Scientist: One phenylalanine stands out at this site, sitting on a target loop with a helix of the binder gathered around it. The target is a cysteine-rich small domain-containing protein from Candidatus Nitrobium versatile, and the design is an 88-residue minibinder.

Target sequence: MREALVIIQREEKALKKTNRDTSEFFSNHTCKYFPCHETDSTQFNCIFCYCPMYFVRNCLGRPRFITSDNKTVKDCSGCDYPHRPENYRKIIGYLIEVIKAGETVAVYREN

Starting binder: NRLDVLILVLNVHIQGLEKLRKKLPDDFAEEKRELGKIIRKAERLIRKAERAIKKGDEEEKFEILIEILEMSHEIGPLVRKISRRILQ

Predicted starting complex, target first:
């Protein structure tokens, strides 16, 4: 928790810079599952591997919700949003706000 | 730096996984234990990453980056297993 606040402050400062640094992209070509999603993007960003927005109620991506017997789960297998390099800064800004607000959720619910 | 970003991601993972673990019914005891193990692994990786950043050891920082990405591959299968059981 305390360490997250230090990182939040640091990343908020970085988002205000006009120059992008190389820390915003990593493609792990040695990964057994690479690329783990179909995409038409020319570059595949692995920084957000197992998308952290999975745990966010109103994520920026395109999840599916599967319901059976009044129980609903979130399915992100068809979403490539976190792997598109152009979305990096949007994702980081959103995660900072999620952590500051304490707004993560369990990803299933009973209706 | 990339490792700082991954620490932020792990913190979100830990929060979300903990909420999932607490919400699951008690008859998911095995899955709750598996979630606890992943949460503890993520916490250990955060501490390793923070130490490597403080030391400025670039080779160690890259090794930890890879470890974090590989640990992230453990989350998906567990969440899918839990989801399948919820939906049956």
């Amino acid at each position: 928790m305390r360490e997250a606040l230090v990182i939040i402050q640091r990343e908020e400062k970085a988002l205000k810079k006009t120059n992008r640094d190389t820390s915003e992209f990593f493609s792990n070509h040695t990964c057994k599952y690479f690329p783990c999603h179909e995409t038409d993007s020319t570059q595949f960003n692995c920084i957000f591997c197992y998308c952290p927005m999975y745990f966010v109620r109103n994520c920026l991506g395109r999840p599916r919700f599967i319901t059976s017997d009044n129980k609903t789960v979130k399915d992100c297998s068809g979403c490539d949003y976190p792997h598109r390099p152009e979305n990096y800064r949007k994702i980081i800004g959103y995660l900072i706000e999620v952590i500051k607000a304490g707004e993560t959720v369990a990803v299933y619910r009973e209706n | 730096n990339r490792l700082d970003v991954l620490i932020l991601v792990l913190n979100v993972h830990i929060q979300g996984l903990e909420k999932l673990r607490k919400k699951l019914p008690d008859d998911f005891a095995e899955e709750k234990r598996e979630l606890g193990k992943i949460i503890r692994k993520a916490e250990r990786l955060i501490r390793k990453a923070e130490r490597a950043i403080k030391k400025g050891d670039e080779e160690e920082k890259f090794e930890i980056l890879i470890e974090i990405l590989e640990m992230s591959h453990e989350i998906g299968p567990l969440v899918r297993k839990i989801s399948r059981r919820i939906l049956q």

Colleague: That is the target's Phe26, which meets the binder's third helix. The first helix lies along a mostly hydrophobic surface nearby. All structures and changes in binding here come from computation, with nothing measured. Each mutant is compared with the baseline, the best design so far. Mutations are always in the binder, and the residues they touch belong to the target.

Scientist: Glu50, in the second helix, rests against the target's Glu3, a like charge. What does Glu50 to Asp do?

Colleague: Computed binding is essentially unchanged, and the baseline stays. The shorter Asp has no steady target contact, so any relief from repulsion may be offset by lost packing.

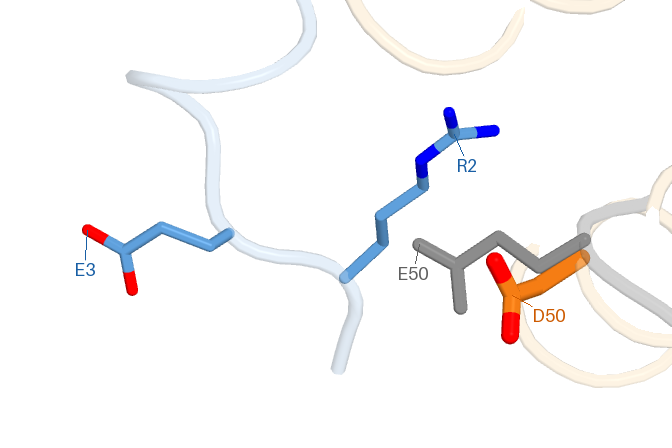
Glu50 to Asp near the target's Arg2 and Glu3, with the old side chain gray, the new one orange and target residues blue. Throughout, dashed lines are the polar contacts of just the one model drawn; the text follows the consensus of the predictions, so the two can differ.

Scientist: And Asn1 to Ser with Lys54 to Leu? Asn1 only grazes Glu11 and Ser23, while Lys54, in the second helix, has no lasting contact.

Colleague: The pair is predicted to strengthen binding and becomes the baseline. Ser1 grazes Ser23, Leu54 stays off the target, and the binder's Leu20 now reaches Ala106. These contacts offer no clear explanation.

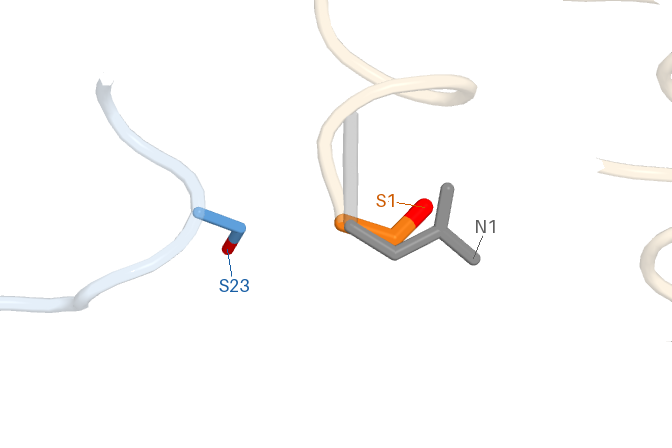
Asn1 to Ser beside the target's Ser23.

Scientist: In the first helix, Val5 sits against Ile47, Tyr88 and Ile92, and Lys23 against Ala106 and Tyr108. How about Val5 to Met with Lys23 to Ile?

Colleague: Computed binding goes down, so neither is kept. Met5 loses Ile47, Ile23 loses Ala106, and the binder's Ser72 gives up its hydrogen bond to the Cys49 backbone. Either replacement may seat the binder less snugly.

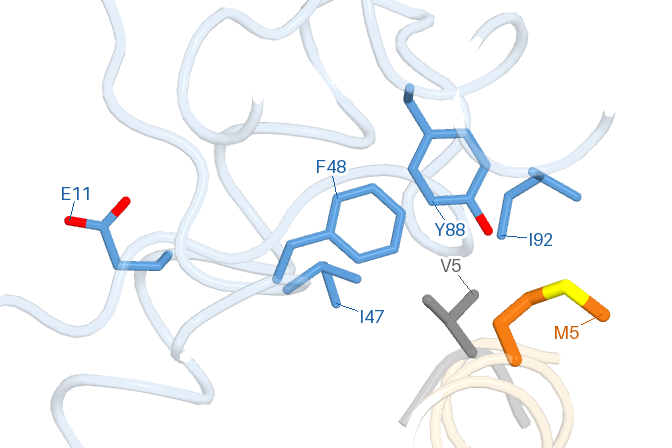
Val5 to Met among the target's Ile47, Tyr88 and Ile92.

Scientist: Along that helix, Gln15 touches Gly102 and hydrogen-bonds to Thr104, while Leu17 contacts Phe55. What happens with Gln15 to Tyr and Leu17 to Val?

Colleague: They are predicted to destabilize the complex and are dropped. Tyr15 touches Met1 and Thr104 without the hydrogen bond. Val17 keeps Phe55, but the binder's Val12 loses Leu95 and His13 loses Phe55, suggesting a looser fit along the helix.

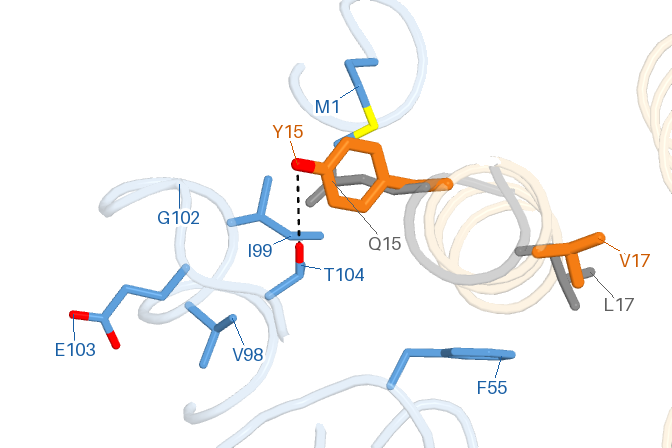
Gln15 to Tyr and Leu17 to Val near the target's Thr104 and Phe55.

Scientist: Take Asp4 to Met with Leu8 to Tyr. In this baseline Asp4 has no steady partner, and Leu8 lies against Leu95 and Ile99.

Colleague: That mutant is predicted to weaken binding and is set aside. Met4 finds no partner either. Tyr8 keeps both contacts, but the binder's Val12 loses those same residues, so the larger ring may be propping the helix away.

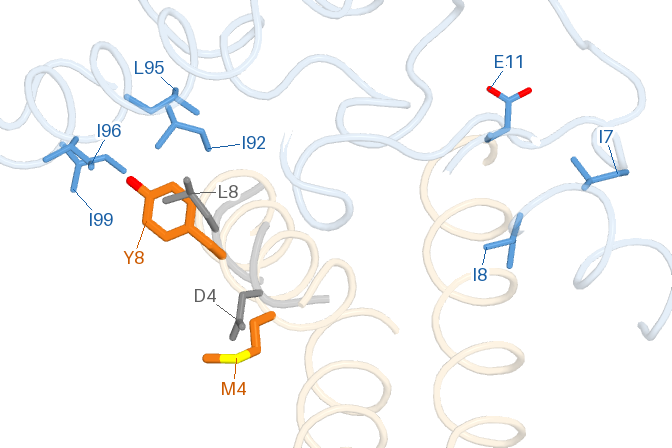
Leu8 to Tyr and Asp4 to Met, with the target's Glu11, Leu95 and Ile99.

Scientist: What about Val5 to Pro alone, at the spot facing Ile47, Tyr88 and Ile92?

Colleague: Computed binding goes up, and Pro5 joins the baseline. It keeps Ile47 and Tyr88, while the binder's Leu8 takes over Ile92 and also reaches the target's Ile7 and Glu11. Proline fits well in a helix's first turn, where its missing amide hydrogen costs little, and its compact ring may let Leu8 settle in.

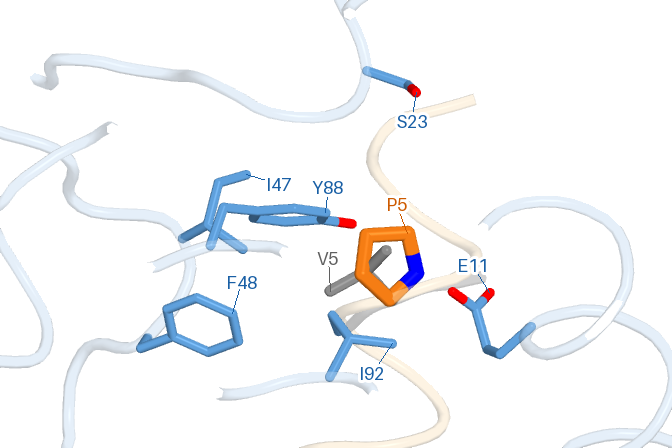
Val5 to Pro near the target's Ile47, Tyr88 and Ile92.

Scientist: Ile14, in the first helix, makes no steady contact, and Ile66, in the third, leans on Phe26. What of Ile14 to Phe with Ile66 to Met?

Colleague: Predicted binding hardly moves, so the baseline stands. Phe14 reaches Met1, and Met66 still meets Phe26, apparently exchanging one adequate hydrophobic contact for another.

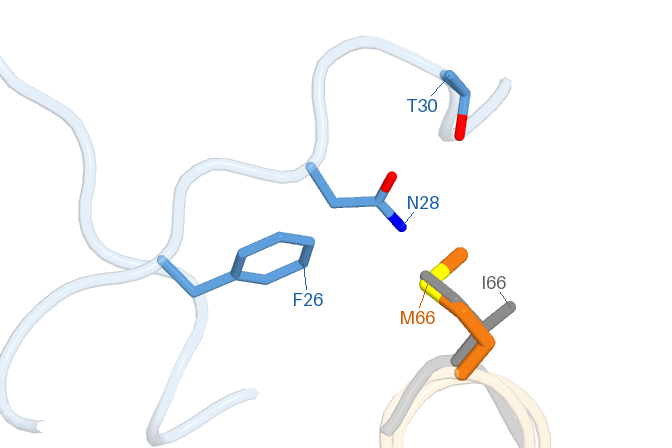
Ile66 to Met beside the target's Phe26.

Scientist: Pro5 touches Ile47 and Tyr88, and Gly16, midway along the first helix, just brushes Phe55, Thr104 and Val105. How do Pro5 to Leu and Gly16 to Asn fare?

Colleague: They are predicted to destabilize the complex severely and are discarded. Leu5 contacts Phe48, Tyr88 and Ile92, and Asn16 meets Phe55. However, the binder's Arg2 loses its hydrogen bond to the Phe25 backbone, and Asp4 its salt bridge with Arg10. Added bulk at either position may displace the helix.

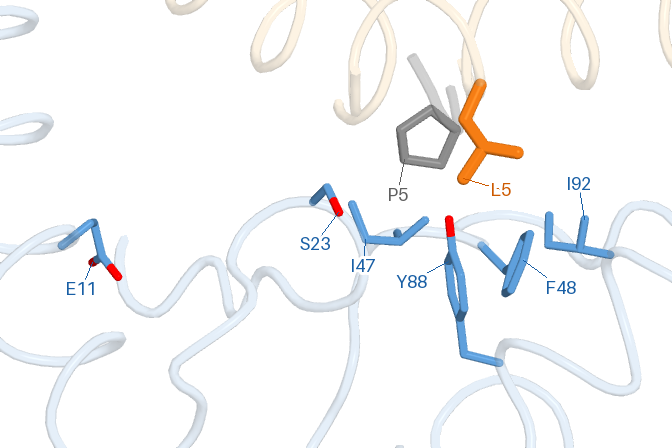
Pro5 to Leu among the target's Phe48, Tyr88 and Ile92.

Scientist: Asn11, in the first helix, skims the target's Ile7, while His73, in the third, rests on Cys31 and Tyr33. And if we combine Asn11 to Ile with His73 to Arg?

Colleague: This is predicted to stabilize the complex, and both carry forward. Ile11 nestles against Ala4 and Ile99, and Arg73 retains the histidine's partners, although the binder's Gln15 loses its hydrogen bond to Thr104. Putting a nonpolar side chain among nonpolar neighbours plausibly helps, but the two mutations cannot be separated.

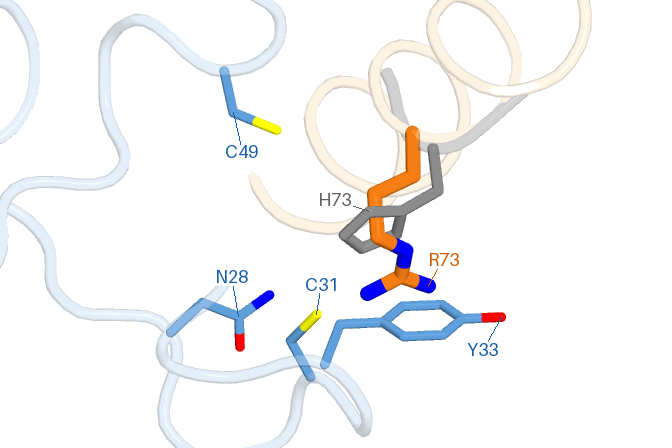
His73 to Arg beside the target's Cys31 and Tyr33.

Scientist: Leu20, late in the first helix, contacts Ala106, and Glu50 still faces Glu3. What comes of Leu20 to Gln with Glu50 to Met?

Colleague: The prediction is weaker binding, so the baseline holds. Gln20 keeps Ala106 and hydrogen-bonds to the Val107 backbone, and Met50 touches Glu3 and Ile7 without the repulsion. The binder's Lys19 loses Ala106, though, and the new hydrogen bond may not repay the cost of stripping water from glutamine.

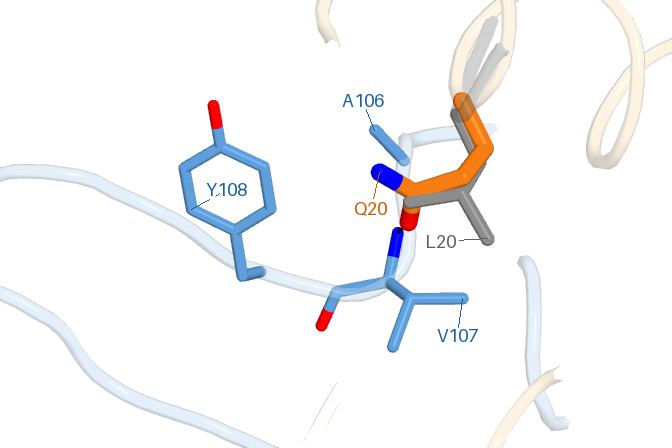
Leu20 to Gln near the target's Ala106 and Val107.

Scientist: Suppose we make Pro5 to Ala and Glu50 to Ala. Pro5 now rests on Tyr88, and Glu50 on Glu3.

Colleague: Computed binding falls, and neither stays. Ala5 keeps Tyr88, while Ala50 scarcely reaches Glu3. The binder's Leu8 loses Ile92, and Leu69 loses Asn28 and Cys46. Perhaps proline helps position the binder in a way alanine cannot.

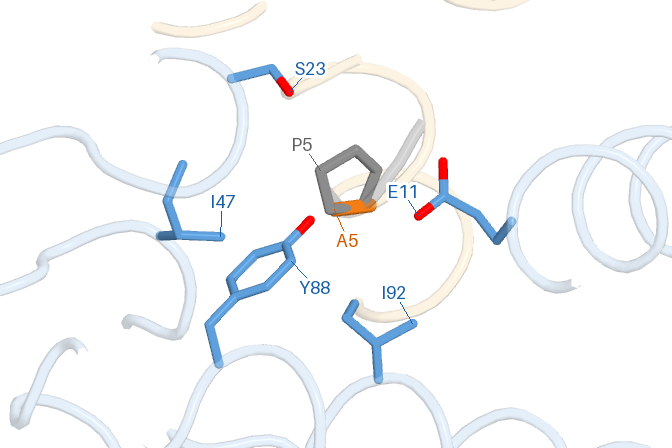
Pro5 to Ala near the target's Tyr88 and Ile92.

Scientist: Val9, in the first helix, sits against Phe48 and Pro52. What does Val9 to Leu do by itself?

Colleague: It is predicted to weaken binding, so valine remains. Leu9 has the same partners, but the binder's Ser72 loses its hydrogen bond to Cys49, and Leu69 loses Asn28. The longer side chain probably nudges the target's loop away from the third helix.

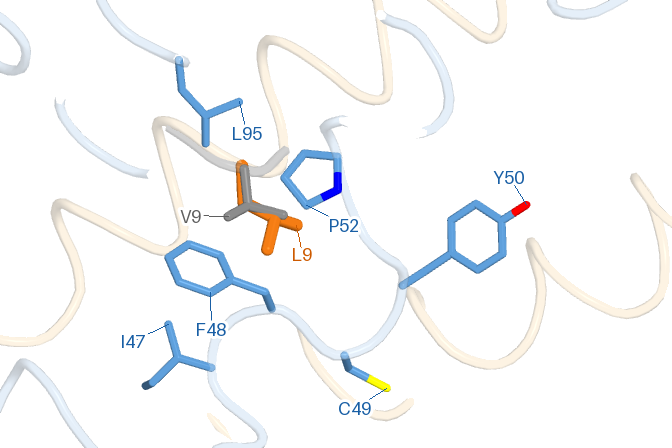
Val9 to Leu beside the target's Phe48 and Pro52.

Scientist: Ile86, near the end of the third helix, contacts Lys71, Val73 and Tyr108, and Leu20 has Ala106. How about Leu20 to Phe with Ile86 to Met?

Colleague: Together they are predicted to destabilize the complex and are left behind. Phe20 turns from Ala106 to Phe55, which the binder's His13 loses. Met86 keeps Tyr108 and hydrogen-bonds to Lys71 through its own backbone, but leaves Val73. Shape seems to matter here beyond hydrophobicity.

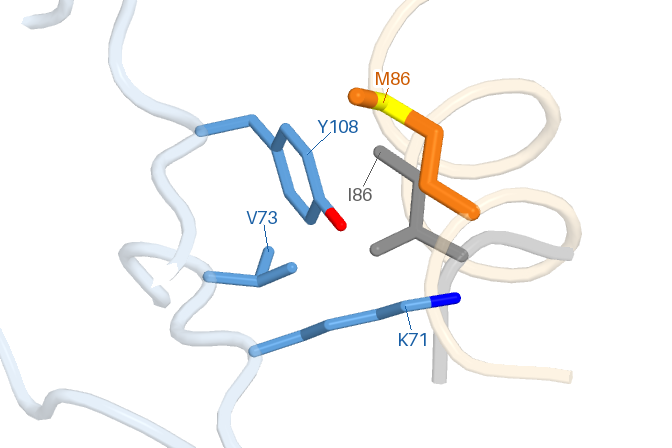
Ile86 to Met among the target's Lys71, Val73 and Tyr108.

Scientist: Leu6, in the first helix, touches Ile47, and Phe62, in the third, touches Phe26. What about Leu6 to Phe with Phe62 to Tyr?

Colleague: Computed binding stays about level, and the baseline is retained. Phe6 keeps Ile47 and adds Phe26, which Tyr62 also contacts. This patch seems to accommodate aromatic rings without rewarding another one.

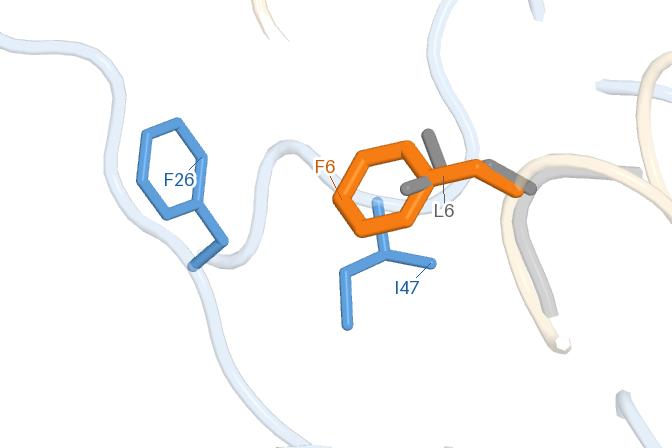
Leu6 to Phe beside the target's Phe26 and Ile47.

Scientist: Gly16 lightly touches Phe55 and the stretch from Thr104 to Ala106, while Ile86 meets Lys71, Val73 and Tyr108. What follows from Gly16 to Phe with Ile86 to Val?

Colleague: Binding is predicted to weaken, so both are dropped. Phe16 meets Phe55, but the binder's Leu17 loses it and Gln15 loses Thr104. Val86 retains only Tyr108. The ring may crowd its neighbours, and valine may be too short.

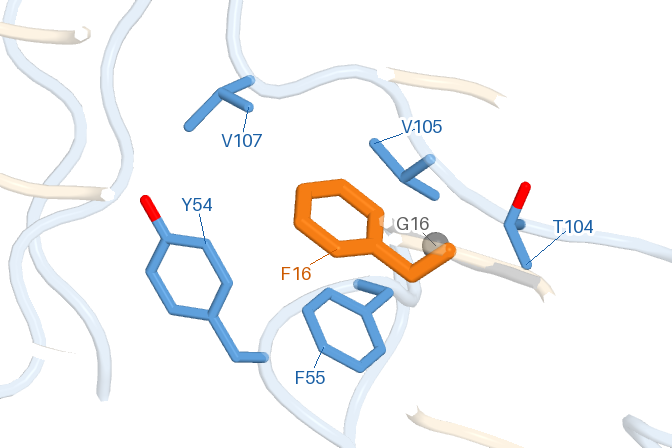
Gly16 to Phe near the target's Phe55, Thr104 and Val105.

Scientist: Asp4 now forms a salt bridge with Arg10 and touches the target's Ile7 and like-charged Glu11. Val9 has Phe48 and Pro52. What of Asp4 to Glu with Val9 to Gly?

Colleague: Computed binding goes down, leaving the baseline in place. Glu4 preserves the aspartate's contacts, whereas Gly9 only brushes Pro52 and Leu95, and Ser72's hydrogen bond to the target's Cys49 disappears. Glycine is the likelier cause, since it leaves a gap and makes helices less stable.

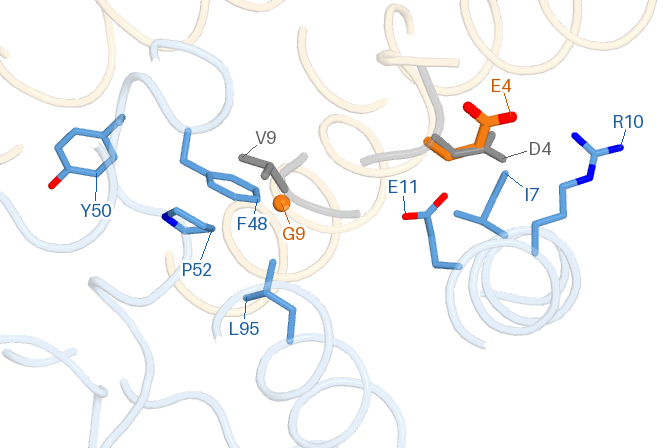
Asp4 to Glu and Val9 to Gly near the target's Arg10, Phe48 and Pro52.

Scientist: Arg2, just before the first helix, hydrogen-bonds to the Thr22 backbone and touches Ser23, and Pro5 lies on Tyr88. How does Arg2 to Gln with Pro5 to Ala turn out?

Colleague: The mutant is predicted to destabilize the complex and is not kept. Gln2 contacts Ser23 and Ile47 and bonds to the Phe25 backbone instead. Ala5 keeps Tyr88, but the binder's Leu8 and Leu69 lose the same partners as in the other Ala5 mutant, which points toward the missing proline.

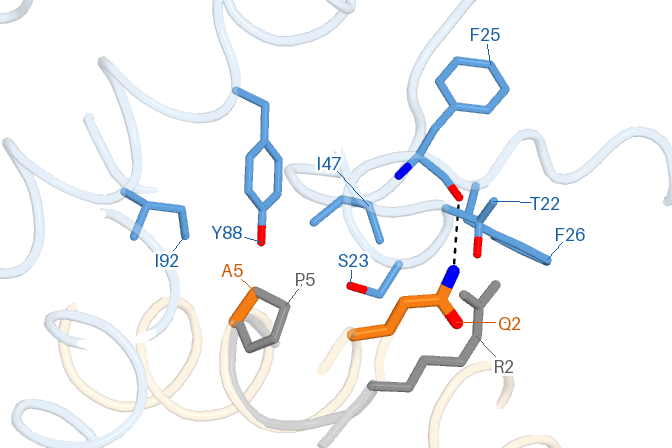
Arg2 to Gln and Pro5 to Ala near the target's Thr22, Phe25 and Tyr88.

Scientist: Which design comes out best overall?

Colleague: The one carrying Asn1 to Ser, Val5 to Pro, Asn11 to Ile, Lys54 to Leu and His73 to Arg. It is predicted to bind far more strongly than the start, with a confidently modelled interface.

Final binder: SRLDPLILVLIVHIQGLEKLRKKLPDDFAEEKRELGKIIRKAERLIRKAERAILKGDEEEKFEILIEILEMSREIGPLVRKISRRILQ

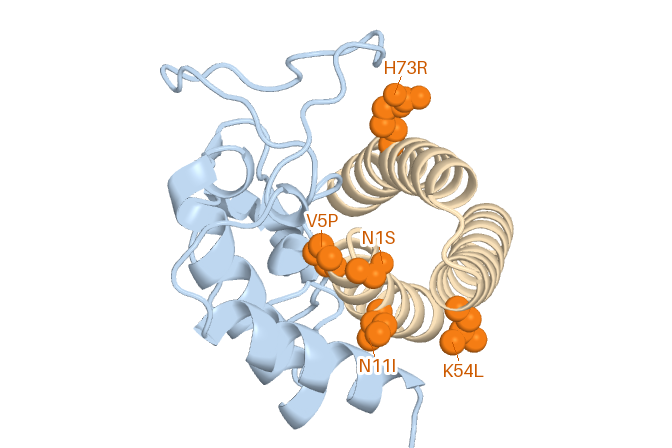
The whole final complex, with the target pale blue, the binder pale orange and side chains that differ from the start as orange spheres.

Scientist: So what does this target want from a binder?

Colleague: The predictions favor a closely fitted, nonpolar first helix. That means the binder's Pro5 against Tyr88, Leu8 against Ile92 and Ile96, Val9 against Phe48 and Pro52, Ile11 against Ala4 and Ile99, and Val12 against Leu95. On the third helix, they favor hydrophobic side chains at 62, 65, 66 and 69 around the target's Phe26, and isoleucine at 86 against its Val73.

Polar contacts complete the modelled interface: the binder's Asp4 pairs with Arg10, while His13, Lys19 and Ser72 hydrogen-bond to the backbone at the target's Tyr50, Thr104 and Cys49.

The predictions argue against leucine at binder position 9. Less certainly, because the mutations come in pairs, they disfavor glycine there, added bulk at 8 or 16, and replacing Pro5, Leu20 or Ile86. A new contact seems to be worth little when it costs neighbouring residues their own.